# A helical minibinder against bacterial ribosomal protein bS20

The binder covered a long, helical surface of the bacterial small ribosomal subunit protein bS20. That surface was rich in arginine and lysine, with scattered nonpolar side chains between them, and the 64-residue binder laid two helices along it.

Target sequence: MATHSSASKAHKQSLVRRARNRHYRSMTRKAIKRFNAALEAADKEAVTTTYKNAERILRRVAGKGVLKPQAANRTISRLSRKLNQALASK

Starting binder: SEVEEEYEQYFELLDEMEDLIEEIRERGGGKAADILERAFEKLADKVFATYKQDLEEEAEEEEQ

The two are predicted to dock like this:
């Protein structure tokens, strides 16, 4: 008997889409993690570099349709505020 | 499935490659990182495409 657990074309495309989305979400999480680590280290040069990298990755991932543009923009704005605070402190 | 398990290892390697590219960029190798990132995007697209193909082959073999 063909069962529903016999993968259909739509199911296989869903598996692939989930794996691709997971890959891009992982990239996003890691970029933010690198920025937060630079903040904790109080390394202003690293904070600036990791912020620029996080913004680049967030915009790319949103362009792939994995994140909604508004969610990416909110995250970038939040990171920008932390950057400005870090650069303002001694 | 066997194909799913195989490709989970490849996805982990993709994550590690992304980490290496970003480490190169952080060390001042921005041009090299840009080149590697372009190639990496193409590689990742290919890995997802072959994943789809291998899943389809696995399903055909199971149907007999």

The structures were predicted rather than measured, and every outcome came from a computed assessment of the interface. Each mutant was built from the current lead and compared with it.

## Helix 2 and the surface beneath it

The first mutant, E41->K, was predicted to diminish binding sharply. Binder E41 had formed salt bridges with target R60 and K64, whereas the lysine version could not be placed reliably. A positive charge facing two others was probably repelled.

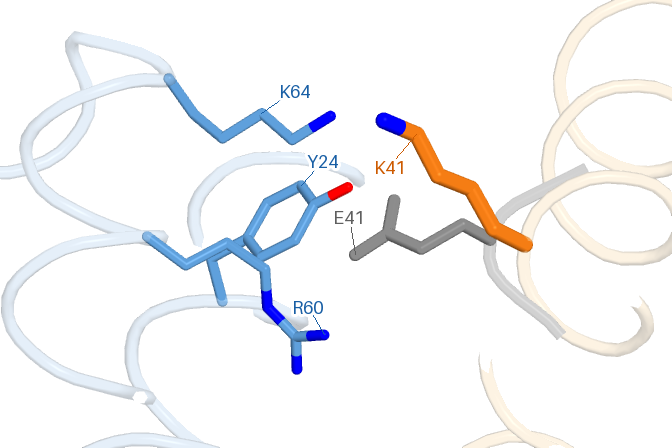
E41->K laid onto the earlier pose near target Y24, R60 and K64, with the old side chain gray, the new one orange and target residues blue. These views use one predicted model apiece and draw its polar contacts as dashes; the text counts only contacts that most of the models share.

With E37->Q, the modelled interface deteriorated. The glutamate had bridged to target R56 and R60, but the glutamine only grazed target M27 and R56, and nearby salt bridges rearranged. Since the two side chains are similar in size, charge was the likely requirement.

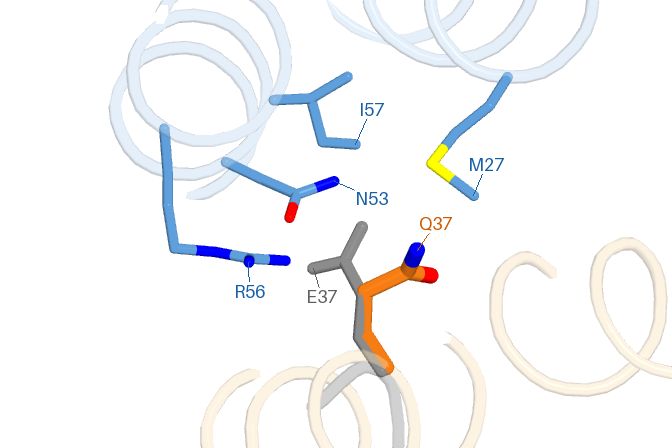
E37->Q near target M27, N53, R56 and I57, with the old binder laid onto the new pose.

L55->A brought a large predicted loss. The leucine had rested against target K12 and L15, and without it no dependable binding arrangement emerged. Alanine was presumably too short to anchor this end.

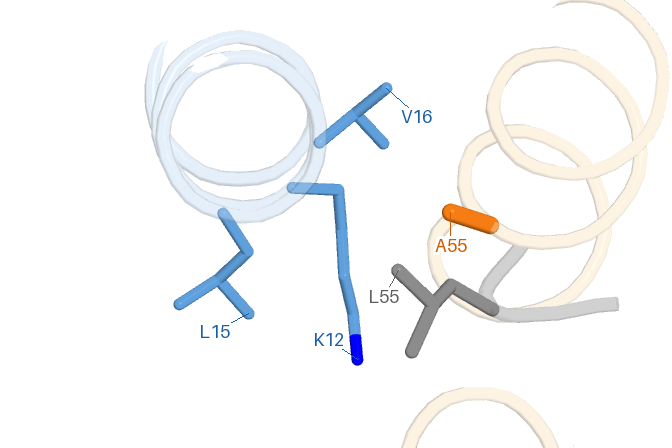
L55->A beside target K12, L15 and V16.

E41->D was predicted to boost binding and became the current lead. The aspartate kept the salt bridge to target R60 but lost that to K64, while binder E18 replaced F40 against target H23. Retaining the negative charge probably mattered, though the contacts did not explain why shorter was better.

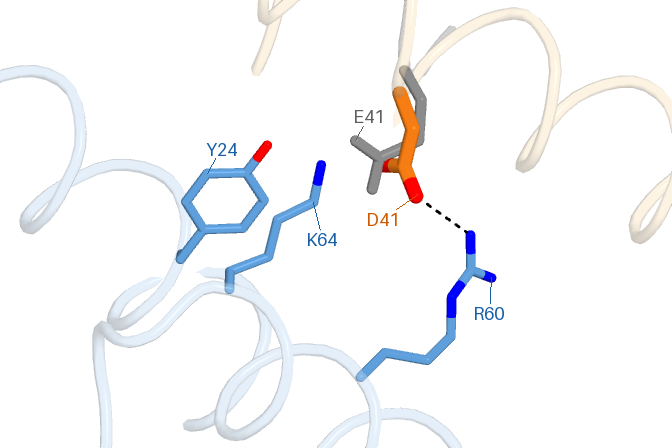
E41->D beside target Y24, R60 and K64.

## Around target R56 and H23

R25->I was computed to be unfavorable. The arginine had lain against target R56 despite their like charges, and isoleucine merely brushed target N53 and R56. The lost packing may have outweighed any relief from repulsion.

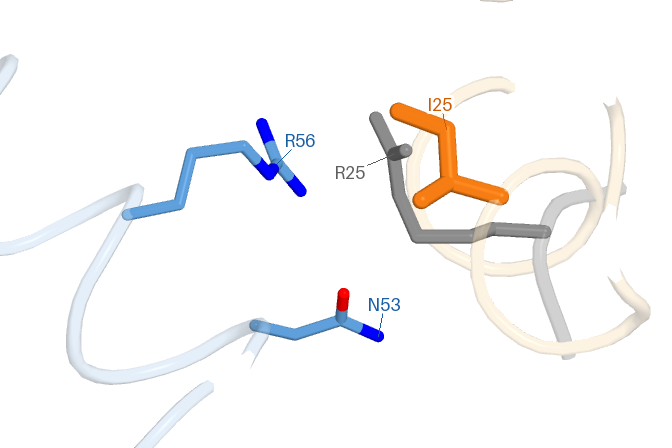
R25->I beside target N53 and R56.

D15->H also gave a predicted loss. In the current lead, the aspartate hydrogen-bonded to target H23. The histidine leaned on target S26 instead, and binder E22 lost its hydrogen bond to target N53. A small hydrogen-bond acceptor seemed better suited to position 15.

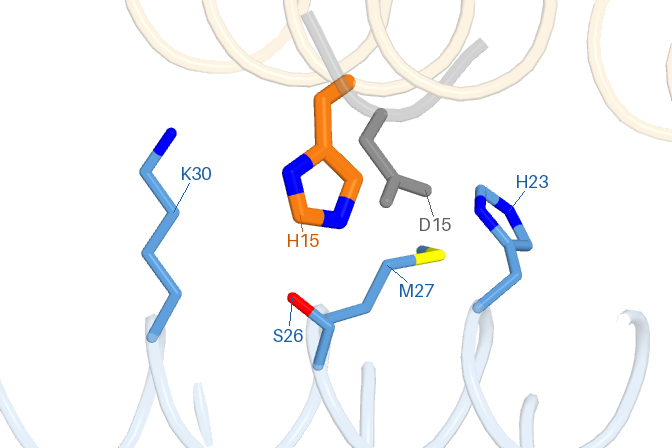
D15->H among target H23, S26, M27 and K30.

The modelled interface improved with A44->T, which was carried forward. Alanine had only skimmed target Y24, while threonine lightly touched both Y24 and H23, and binder E18 left H23. The extra bulk may have filled a small gap, although these contacts were faint evidence.

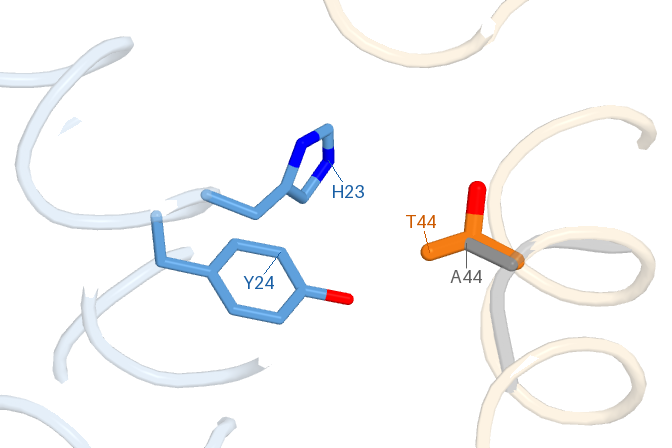
A44->T beside target H23 and Y24.

D15->F was computed to be strongly unfavorable. Phenylalanine could not reproduce the aspartate's hydrogen bond to target H23, and the mutant's placement became uncertain. As with histidine, a ring apparently suited this site less than a compact carboxylate.

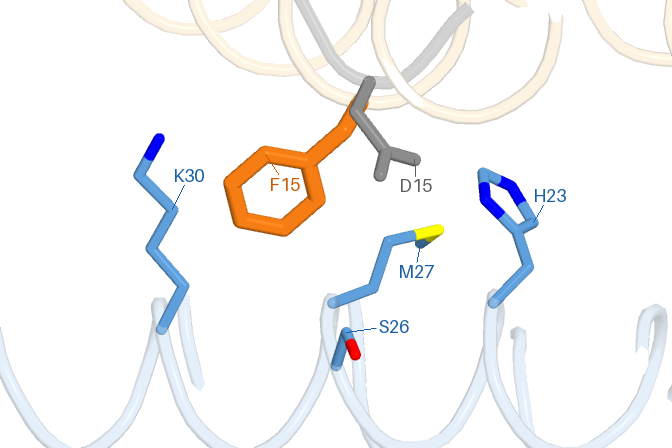
D15->F among target H23, S26, M27 and K30.

## The flanks at target K12 and R34

L55->Q left predicted binding essentially unchanged and was not kept. Glutamine retained the contact with target K12 and exchanged target L15 for V16, while binder E58 gained a salt bridge to K12. Set beside the alanine result, this suggested that reach mattered more here than strictly nonpolar chemistry.

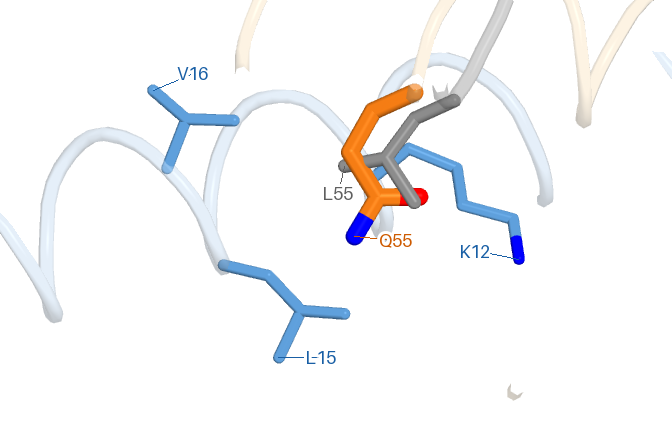
L55->Q beside target K12, L15 and V16.

Together, F11->V and D19->E were predicted to diminish binding. Phenylalanine had packed against target A19, but valine scarcely reached target A19 and H23. At position 19, glutamate kept the salt bridge to target K30 and lost the one to R34. Either change could have been responsible.

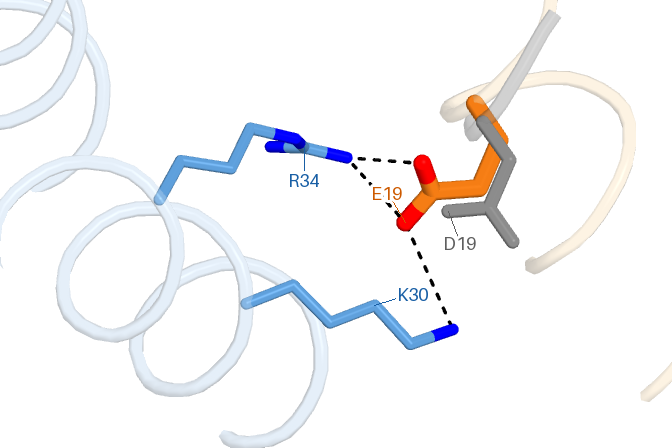
D19->E beside target K30 and R34.

With R25->F, the modelled interface deteriorated. The ring settled against target N53, giving up the arginine's contact with target R56. Both nonpolar replacements had thus fared worse, perhaps because neither packed along R56 as the long, flexible arginine did.

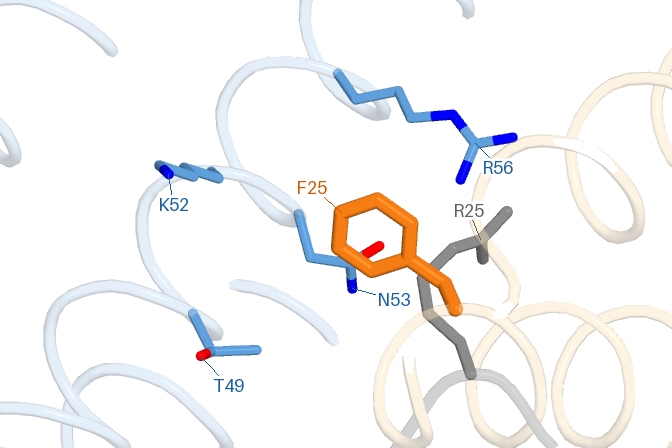
R25->F near target T49, K52, N53 and R56.

Pairing E4->F with E22->D produced a predicted loss. Phenylalanine touched target L15, just as the glutamate had. At position 22, aspartate kept the salt bridge to target R56 and added one to R34, but lost the hydrogen bond to target N53. That lost bond was a possible cause, though the changes were not tested separately.

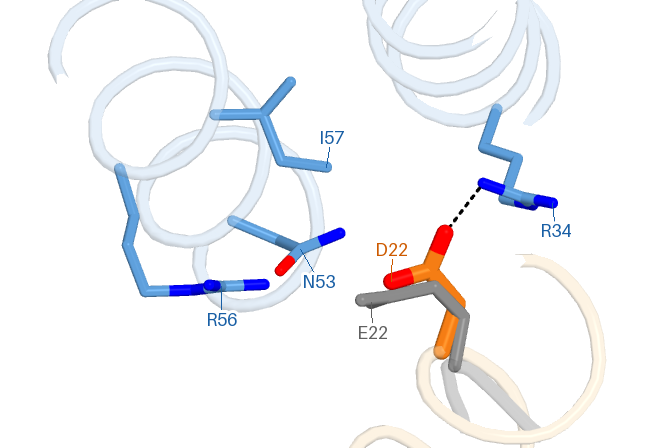
E22->D among target R34, N53, R56 and I57.

The mutant combining F11->Q and L55->A suffered a large predicted loss. Glutamine contacted target H23 in place of A19, and alanine held target K12 but not L15. The binder shifted: its F48 and Y51 lost target A19 and V16, respectively, while its Y7 moved onto both. L55->A had been damaging alone, so it plausibly contributed here.

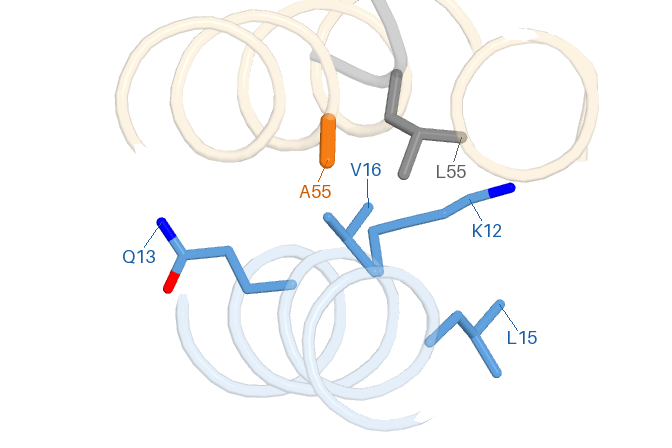
L55->A near target K12, Q13, L15 and V16.

## The central face and its surroundings

E18->N, E22->M and R27->A together yielded a predicted gain and formed the new current lead. Asparagine stayed against target M27 but gave up the glutamate's salt bridge to target R60. Methionine traded polar bonds with target N53 and R56 for packing on target A31, while still touching R34. Binder position 27 had no consistent contact before or after. Elsewhere, binder L14 reached target H23, E23 bridged to target R34, and D41 lost its bridge to target R60. Better nonpolar packing may have repaid the lost charge pairs, but no single change could be credited.

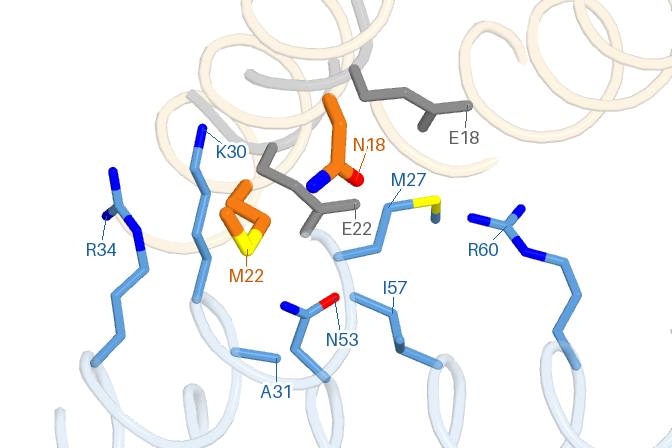
E22->M and E18->N among target M27, K30, A31, R34, N53 and R60.

K46->A made no appreciable difference to the modelled interface and was not retained. Neither side chain kept a contact with the target, which probably explained the indifference.

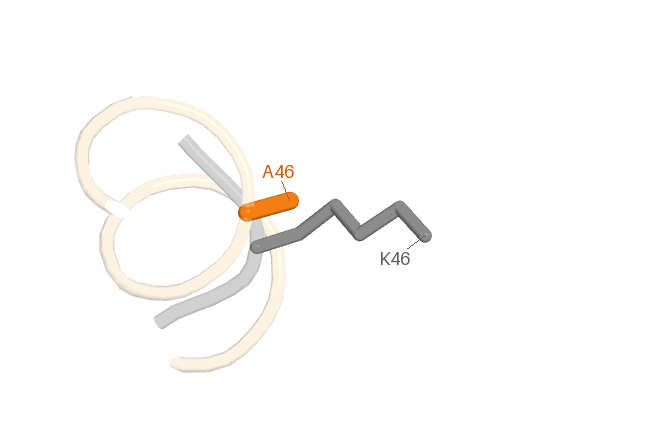
K46->A, with no target residue close enough to be drawn.

D19->E with T44->I was predicted to diminish binding greatly. Glutamate added a salt bridge to target R34 alongside that to K30, and isoleucine pressed more fully on target H23 and Y24 than threonine had. However, binder E4, E26 and F40 lost their packing on target L15, R34 and M27, respectively. The larger side chains may have pushed neighbors out of place, although their individual effects remained unknown.

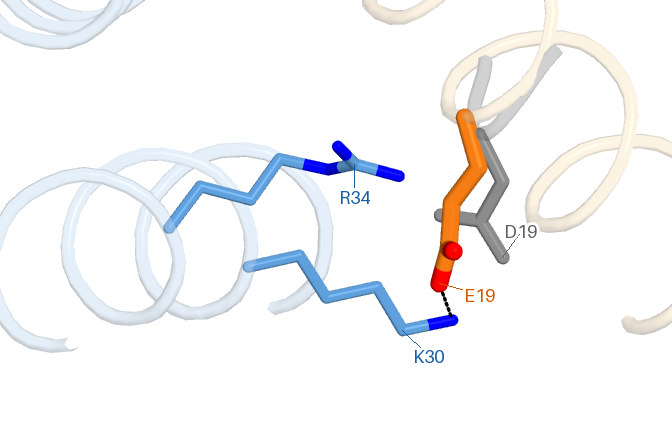
D19->E next to target K30 and R34.

L20->K with E23->D was computed to be favorable, and both changes were kept. Binder position 20 had no lasting target contact in either form. Aspartate preserved the glutamate's salt bridge to target R34, while binder E26 stopped packing on that arginine. These contacts offered no clear reason for the gain.

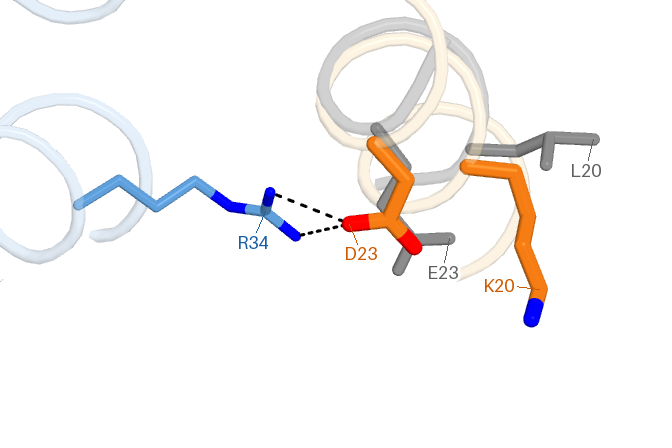
E23->D and L20->K, shown with target R34.

The modelled interface deteriorated severely with L14->M, D41->K and E58->D. Binder L14 had packed on target H23, D41 had bridged to target K64, and E58 had just reached target K12. The mutant had no trustworthy placement in which to follow those contacts. Lysine at 41 was the likeliest cause, given its earlier effect alone, so little could be said of the other two changes.

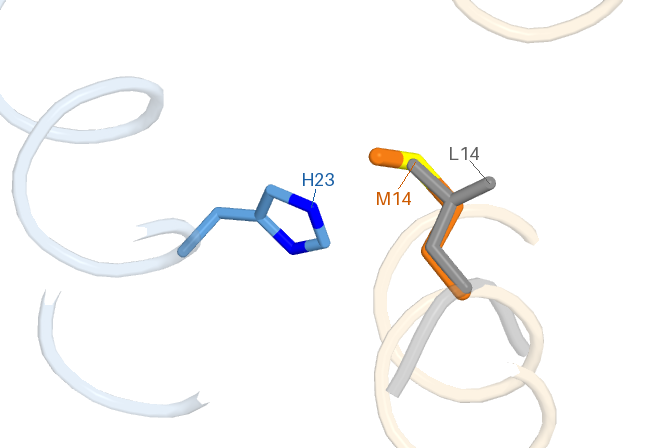
L14->M laid onto the earlier pose beside target H23.

## The whole interface

The best design carried E18->N, L20->K, E22->M, E23->D, R27->A, E41->D and A44->T. Its interface was confidently modelled, and it was predicted to bind far better than the starting binder.

Final binder: SEVEEEYEQYFELLDEMNDKIMDIREAGGGKAADILERAFDKLTDKVFATYKQDLEEEAEEEEQ

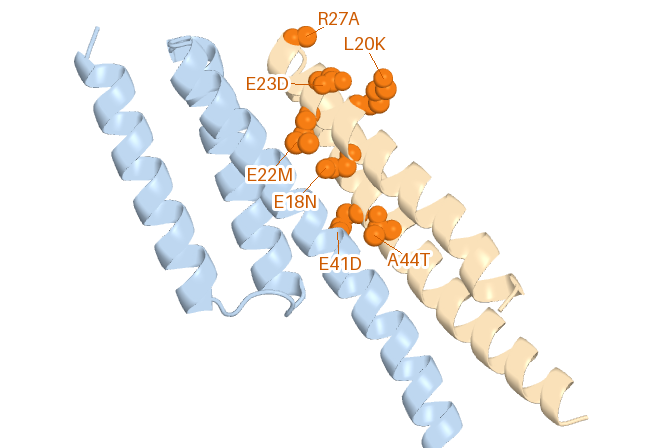
The final complex, with the target pale blue, the binder pale orange and side chains that differ from the start as orange spheres.

The predictions favored acidic side chains facing the target's basic clusters: binder E37 against R56 and R60, aspartate at 41 near R60 and K64, and binder D19 and D23 against K30 and R34. Near target H23, they preferred aspartate at binder position 15 and threonine over alanine at 44.

Packing supplied the rest. Binder F11, F48 and Y51 covered the target stretch from V16 to H23, and position 55 needed a side chain as long as leucine or glutamine. Methionine at 22 against target A31 and R34 was favored as part of a combination, and binder R25 outperformed both nonpolar substitutes despite its charge.

The predictions argued against lysine at binder position 41, neutralizing 37, rings at 15, isoleucine or phenylalanine at 25, and alanine at 55. Glutamate at 19, smaller residues at 11 and isoleucine at 44 also warranted caution, though each appeared only alongside another change.